The target is a bacterial cytochrome c domain-containing protein.

Target sequence: MDARRRTLLSVLLLCLVAPAQAETDPVARGRYLIQVSGCNDCHTAGWMESAGQVAEGQWLTGSPLGWRGPWGTTYASNLRLVAQNLGERQWLEHARREWRPPMPWFNLRRMDDGDLLAIYRYIRHLGPAGSMVPAFVPPGQAPEKPYAQFPGAN

Starting minibinder sequence: MKKLERLLYEALKTGDEEKMKEFMKEYKRQVKKHGKFSPEVRLFHIMFGHVLSDNGNDELFEELLDT

Backbone model:
């Protein structure tokens, strides 16, 4: 074998060995992450009660169920309205805040930028829907029903 | 899941690291049995994560997040 044929075979092998990695569709990735991370558990009204039997058009519109504890009473925001009003950098900053319970801020902080943006793009794909949820109720104030009561609140 | 609820209550009330370790053992057993994506298992993960974060128990906190 001459040097030209060895060079040609090496070039062909490099071309044939080129990575065949398919890019993940951010919308499909975001939908997967929403489901396995449990965002619907709290951010979609009726999700837990129906065992997830909520039409996708109604996903992530927030919930009026208060989460009452020593921190006050928090509400799972309407993520579709939140995402509509934020750009990608603003979304990354928003998602990485240290949120009050029960929002698991520590899980969001372990996600890389690509996965947080995939979530954002999925929510933007759903588009805006629904209304704002009730505002945070400080400790020592009684929220409107309904709410789930955590230990330690008086 | 009632055992997890009782252990969480005891860990919250006492702040006792031994009760937190007991919860962790039972939590891992439930994860193995039901998977970590089960909604009820996720709710316990969330609640205990906040307990550990607030108490500054970094070793148990990292262990929880790795489970």
């Amino acid at each position: 074998m001459d040097a030209r044929r060895r060079t040609l075979l090496s070039v062909l092998l490099l071309c044939l060995v080129a990575p065949a990695q398919a890019e993940t569709d951010p919308v499909a990735r975001g939908r997967y992450l929403i489901q396995v991370s449990g965002c619907n558990d709290c951010h979609t009204a009726g999700w837990m009660e129906s065992a997830g039997q909520v039409a996708e058009g109604q996903w992530l519109t927030g919930s009026p169920l208060g989460w009452r504890g020593p921190w006050g009473t928090t509400y799972a925001s309407n993520l579709r309205l939140v995402a509509q009003n934020l750009g990608e950098r603003q979304w990354l900053e928003h998602a990485r805040r240290e949120w009050r319970p029960p929002m698991p801020w520590f899980n969001l902080r372990r996600m890389d930028d690509g996965d947080l943006l995939a979530i954002y793009r999925y929510i933007r794909h759903l588009g805006p829907a629904g209304s704002m949820v009730p505002a945070f109720v400080p400790p020592g104030q009684a929220p409107e029903k309904p709410y789930a009561q955590f230990p330690g609140a008086n | 899941m009632k055992k997890l609820e009782r252990l969480l209550y005891e860990a919250l009330k006492t702040g006792d690291e031994e009760k937190m370790k007991e919860f962790m053992k039972e939590y891992k057993r439930q994860v193995k049995k039901h998977g970590k994506f089960s909604p009820e298992v996720r709710l316990f993960h969330i609640m205990f994560g906040h307990v550990l974060s607030d108490n500054g128990n970094d070793e148990l906190f990292e262990e929880l997040l790795d489970t």

All structures and outcomes here are predictions rather than measurements, and real binding may differ.

Problem: The starting design is the first parent, the design to beat. Its Phe37 rests on target Val36, Leu65 on target Phe106 and Arg110, and Asp66 forms a salt bridge with that arginine. What does F37H+L65M+D66A do?

Solution: Computed binding goes down, so the parent stays, as it does unless a variant beats it. No reliable complex is predicted. Losing a nonpolar ring or a charge pair could matter, but the replacements cannot be separated here.

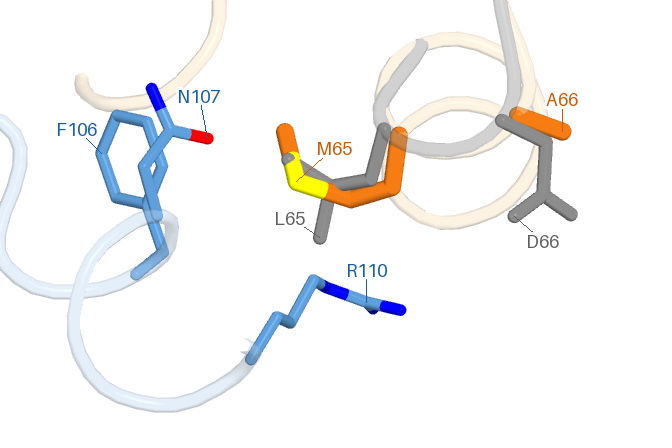
L65M and D66A beside target Phe106, Asn107 and Arg110, with old side chains gray, new ones orange and target residues blue. Dashes in these pictures mark polar contacts in a single prediction; only those that persist from model to model count as bonds in the text.

Problem: Leu65, in the binder's fourth helix, also hydrogen bonds to target Arg110 through its backbone. How does L65F fare alone?

Solution: Computed binding falls sharply, and the binder has no dependable placement. A rigid ring may be too bulky for the space beside target Phe106 and Arg110.

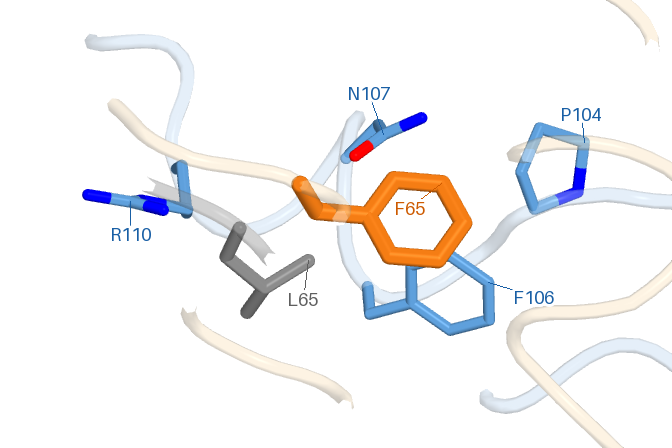
L65F laid onto the parent's pose, near target Phe106 and Arg110.

Problem: In the binder's first helix, Leu12 touches target Pro151 and Lys13 has no steady partner. In the third, Pro39 grazes target Asp41. What comes of L12M+K13E+P39H?

Solution: Computed binding goes up, making this the parent. Met12 reaches both Phe150 and Pro151 of the target, Glu13 joins it on Pro151, and His39 only brushes target Asp41 and Trp47. Broader packing by the first helix is a plausible cause, though no replacement is tested alone.

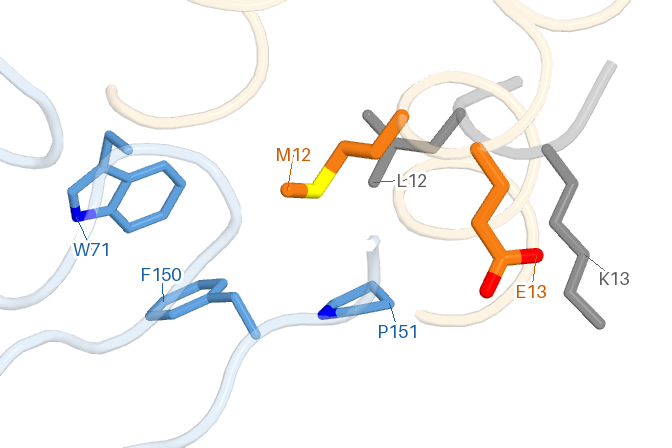
L12M and K13E with target Trp71, Phe150 and Pro151.

Problem: Binder Leu65 still lies against target Phe106 and Arg110. What does L65M do by itself?

Solution: Computed binding is essentially unchanged, and the parent keeps leucine. Methionine touches the same two residues, suggesting that either aliphatic chain serves, and that the first variant suffers from its other replacements.

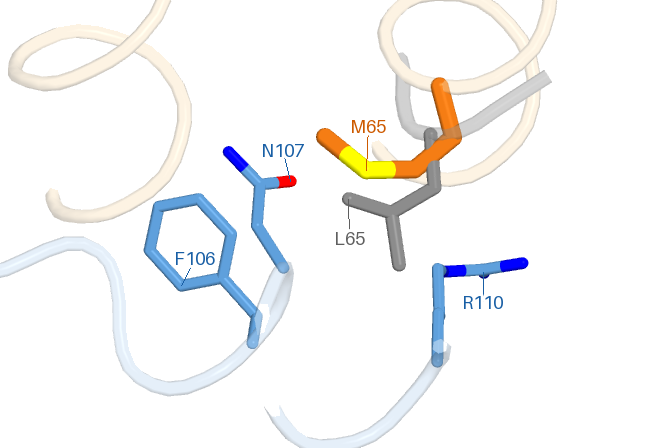
L65M next to target Phe106, Asn107 and Arg110.

Problem: Along the binder's third helix, Arg42 pairs with target Asp41, touches Gly38 and hydrogen bonds to the Val36 backbone. Met47 covers target Trp71, Pro102 and Phe150, while His50 hydrogen bonds to the target's Met103 backbone. What happens with R42Q+M47W+H50W?

Solution: There is a large drop in computed binding, with no trustworthy arrangement of the pair. Removing a charge while adding two bulky rings may disrupt both polar pairing and fit.

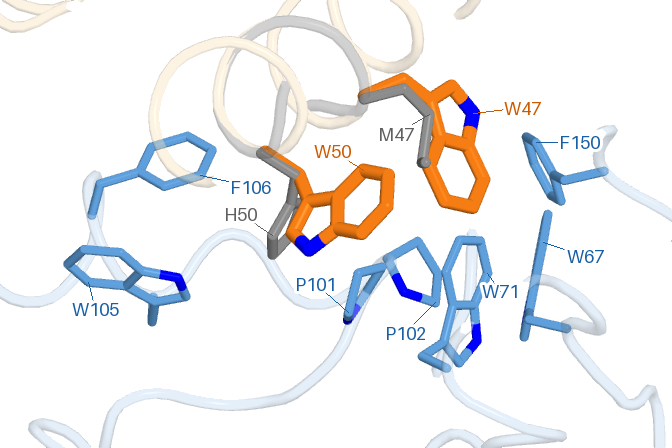
M47W and H50W laid onto the parent's pose, near target Trp71, Pro102, Phe106 and Phe150.

Problem: Besides making that hydrogen bond, binder His50 nestles against target Pro101, Pro102 and Phe106. What is the effect of H50I?

Solution: This one replacement sends computed binding far down and leaves the binder's placement uncertain. Isoleucine has neither a flat ring nor a side chain that can hydrogen bond, and either loss could be responsible.

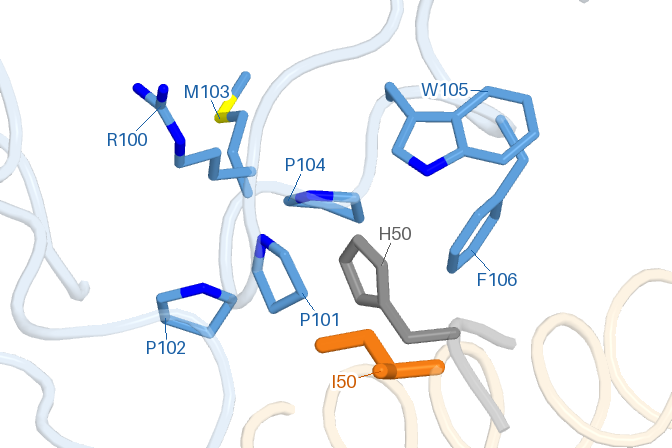
H50I among target Pro101, Pro102, Met103 and Phe106.

Problem: One helical turn away, binder Ile46 sits on target Pro102 and Pro104. How does I46M compare?

Solution: Computed binding rises, and Met46 enters the parent. It packs only on target Pro104, but binder Met47 gains target Pro101, and binder Arg42 packs against target Asp41 while losing its bond to Val36. An unbranched chain may let the helix settle more comfortably.

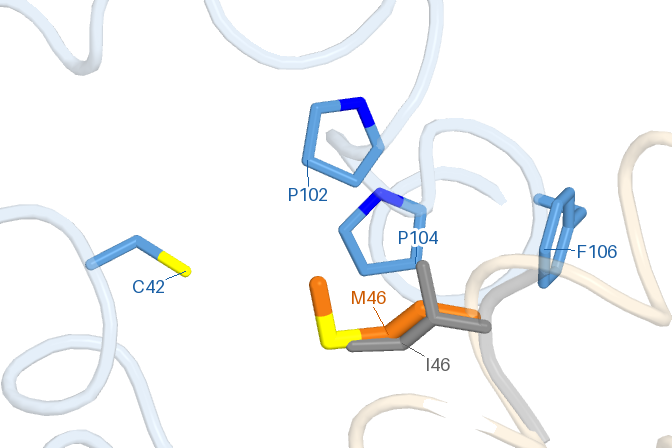
I46M with target Cys42, Pro102, Pro104 and Phe106.

Problem: Binder Met12 contacts target Phe150 and Pro151, Met46 contacts target Pro104, and Met47 spans target Trp71, Pro101, Pro102 and Phe150. What follows from M12L+M46Y+M47F?

Solution: Computed binding drops steeply. Tyr46 adds hydrogen bonds to target Gly38 and Asp41, and Phe47 trades target Pro101 for Trp67, but Leu12 and Glu13 both lose target Pro151. The rings may shift the binder at a cost that new bonds do not repay.

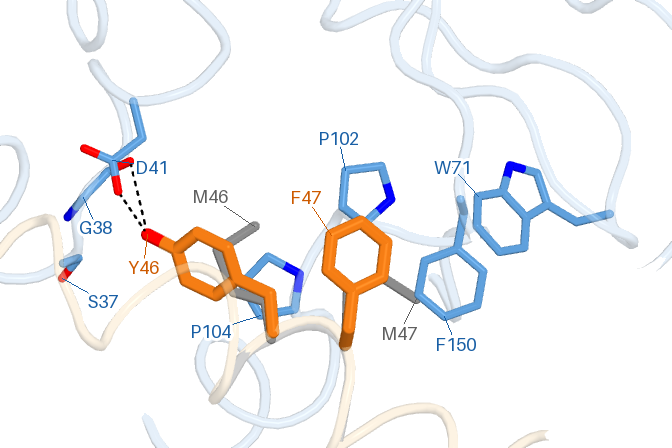
M46Y and M47F near target Gly38, Asp41, Trp71 and Phe150.

Problem: Binder Met12 leans on target Phe150 and Pro151, loop residue Phe37 on target Val36, and His50 bonds to target Met103. What about M12F+F37Y+H50F?

Solution: Computed binding ends up much lower. Phe12 moves to target Pro151 and Gly152, and Tyr37 keeps target Val36. Phe50 packs broadly, reaching target Trp105, but lacks the hydrogen bond, which may explain part of the decline.

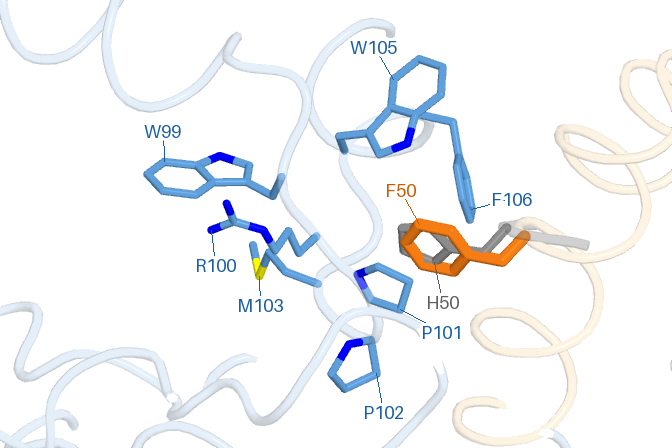
H50F amid target Pro101, Pro102, Met103, Trp105 and Phe106.

Problem: Binder Phe37 and Leu43 meet target Val36 and Trp67 respectively, while Ser53 skims target Trp105. Where does F37L+L43V+S53I lead?

Solution: Computed binding goes down. Ile53 packs against target Trp105 and Phe106, but Leu37 hardly reaches Val36, and Val43 loses Trp67 and just grazes target Met48. The two smaller side chains probably give up more than Ile53 offers.

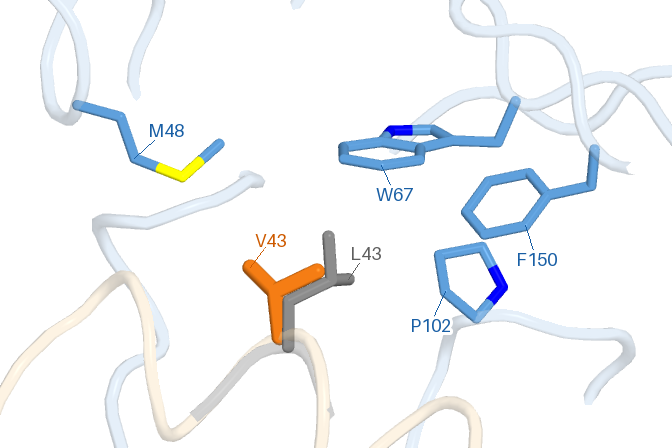
L43V beside target Met48 and Trp67.

Problem: With binder Phe37 on target Val36, Leu43 on target Trp67, and Leu65 on target Phe106 and Arg110, what does F37Y+L43P+L65K do?

Solution: Computed binding plunges, and no convincing complex emerges. Proline may distort the third helix, and lysine would bring a positive charge close to target Arg110.

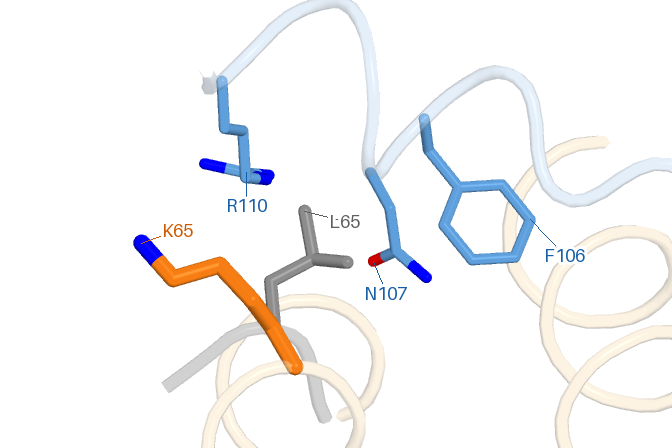
L65K near target Phe106, Asn107 and Arg110.

Problem: Binder His39 and Ser53 only brush target Asp41 and Trp105 respectively, and Leu65 meets target Phe106 and Arg110. How does H39P+S53I+L65M turn out?

Solution: Up goes computed binding, and all three replacements pass into the parent. Pro39, at the start of its helix where proline fits readily, packs against target Asp41 and Met48. Ile53 covers target Trp105 and Phe106, and Met65 keeps leucine's partners, though binder Asp66 loses its salt bridge. Since L65M alone is neutral in an earlier parent, the gain likely comes from position 39, 53 or both.

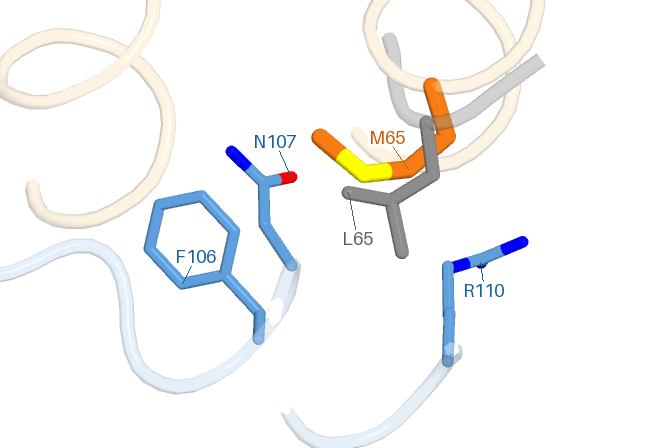
L65M alongside target Phe106, Asn107 and Arg110.

Problem: In this parent, His50 still touches target Pro101, Pro102 and Phe106 and bonds to the Met103 backbone. What does H50L change?

Solution: Computed binding goes down a long way. Leu50 keeps those packing partners and adds target Trp105, but the hydrogen bond disappears, as do contacts from binder Tyr9, Met12 and Pro39. Together with the other replacements here, this suggests that nonpolar bulk cannot stand in for a compact, hydrogen-bonding ring.

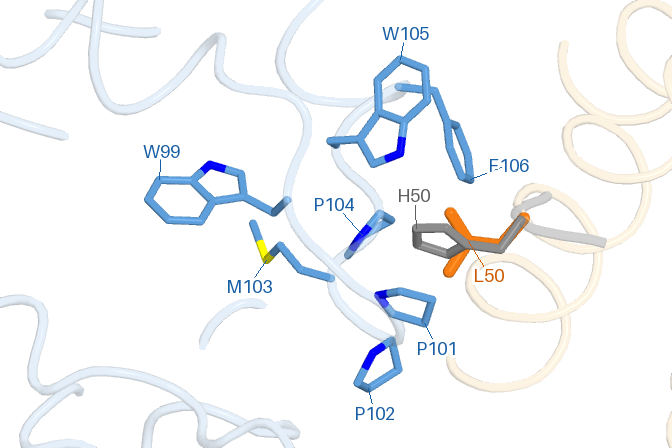
H50L with target Pro101, Pro102, Met103, Trp105 and Phe106.

Problem: Binder Met65 stretches across target Phe106 and Arg110. What is the result of M65S?

Solution: Computed binding declines. Ser65 hydrogen bonds to target Arg110 but leaves Phe106, and binder His45 loses its bond to target Asn107. Packing seems worth more here than a small polar contact.

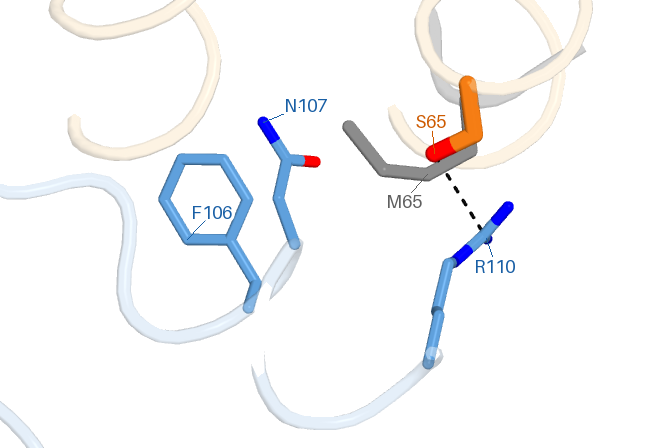
M65S by target Phe106, Asn107 and Arg110.

Problem: Gly49, in the binder's third helix, makes only glancing contact with target Phe106. What happens when G49M gives it a side chain?

Solution: The loss in computed binding is large, and the binder cannot be placed reliably. The helix probably passes too close to the target to leave room for methionine.

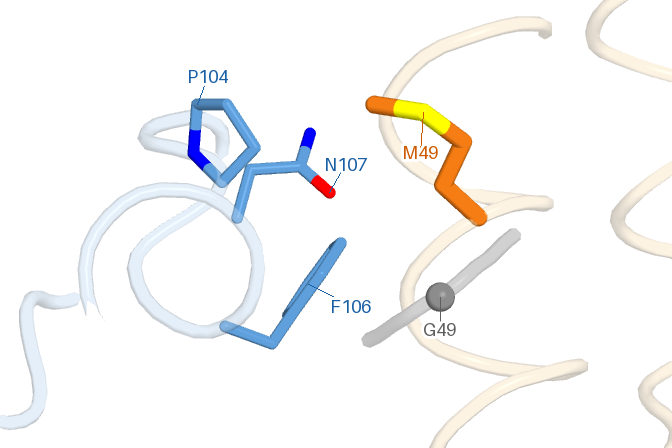
G49M facing target Pro104, Phe106 and Asn107.

Problem: Binder Met46 rests on target Pro104. How does M46L perform?

Solution: It lowers computed binding. Leu46 touches target Pro102 and Pro104, as isoleucine does, while binder Met47 loses target Pro101 and Met12 loses target Trp71. Both branched chains may keep other binder residues from seating fully.

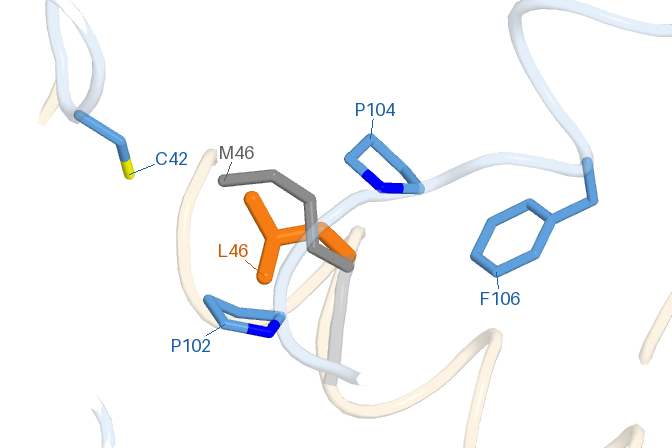
M46L near target Cys42, Pro102, Pro104 and Phe106.

Problem: Binder Leu43 covers target Trp67, Met47 lies among target Trp71, Pro101, Pro102 and Phe150, and Met65 meets target Phe106 and Arg110. What does L43I+M47S+M65Q bring?

Solution: Computed binding sinks far below the parent's. Ile43 retains target Trp67, but Ser47 scarcely reaches target Phe150, which binder Tyr9 and Met12 also lose. Gln65 hydrogen bonds to target Asn107 but leaves Phe106. Uncovering these aromatic surfaces is the likely cost.

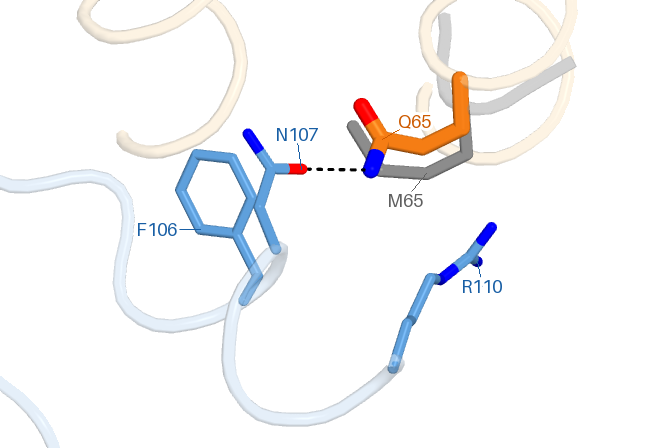
M65Q beside target Phe106, Asn107 and Arg110.

Problem: Phe61, in the binder's fourth helix, sits against target Phe106. What difference does F61W make?

Solution: Computed binding goes down. Trp61 keeps the same partner, but binder Glu62 loses a salt bridge with target Arg110, perhaps because the larger ring nudges the helix.

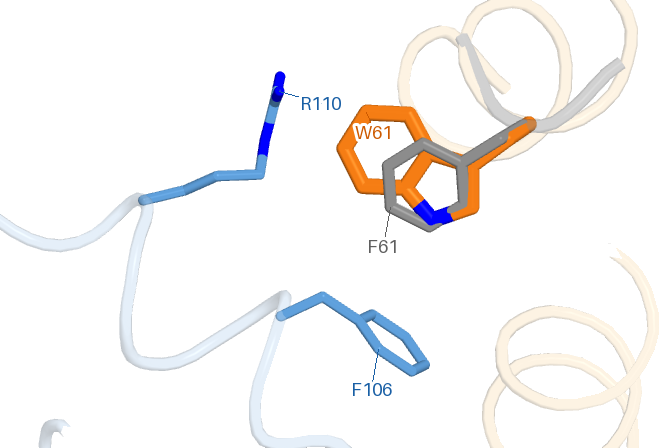
F61W with target Phe106 and Arg110.

Problem: Binder Tyr9 lies on target Phe150 and Pro151, Arg42 pairs with target Asp41, and Phe61 meets target Phe106. How does Y9W+R42Y+F61L fare?

Solution: Computed binding falls heavily. Leu61 holds target Phe106, and Tyr42 exchanges the salt bridge for a hydrogen bond to target Asn107. Trp9 keeps only target Pro151, and binder Met12 and Glu13 shed contacts too. The missing charge pair and a looser first helix may both contribute.

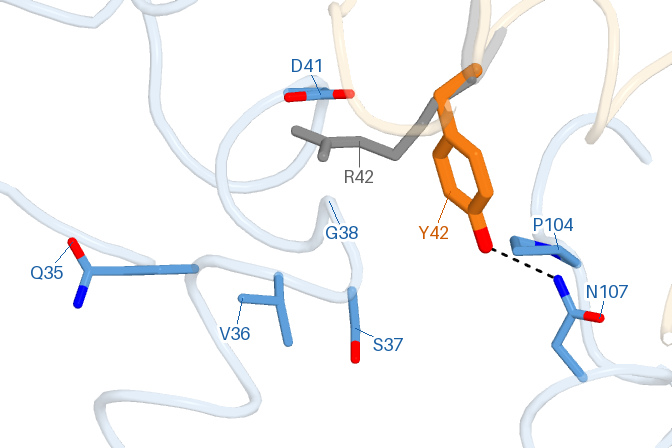
R42Y among target Gly38, Asp41 and Asn107.

The best design is the parent formed by H39P+S53I+L65M. Overall it differs from the start by L12M+K13E+I46M+S53I+L65M, with much higher computed binding and a confidently predicted interface.

Final sequence: MKKLERLLYEAMETGDEEKMKEFMKEYKRQVKKHGKFSPEVRLFHMMFGHVLIDNGNDELFEELMDT

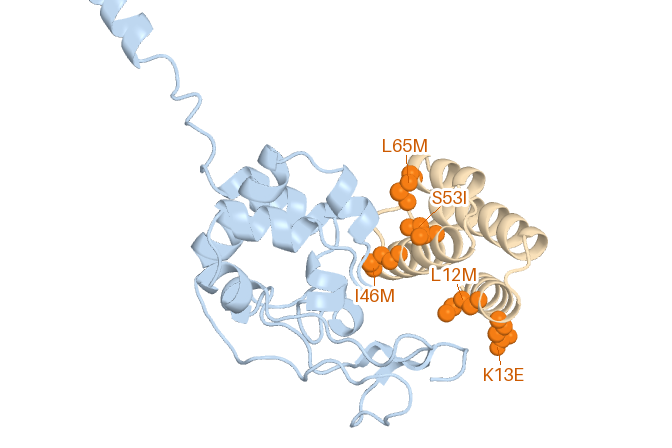
The whole final complex, with the target pale blue, the binder pale orange and side chains that differ from the start as orange spheres.

The predictions favor a binder whose third helix lies closely along the target's proline-rich loop. Single replacements give the clearest guidance: histidine at 50 to bond with the target's Met103 backbone, flexible methionine at 46 over target Pro104, and glycine rather than a long chain at 49. Against target Phe106, they favor phenylalanine over tryptophan at 61, and leucine or methionine at 65.

Combined replacements suggest, less firmly, keeping binder Arg42 opposite target Asp41, Tyr9 and Met12 around target Phe150 and Pro151, and nonpolar packing from binder Phe37, Pro39, Leu43, Met47 and Ile53. The predictions disfavor larger rings in snug positions, small polar residues over the target's aromatic surfaces, and extra contacts that come at the expense of the His50 hydrogen bond.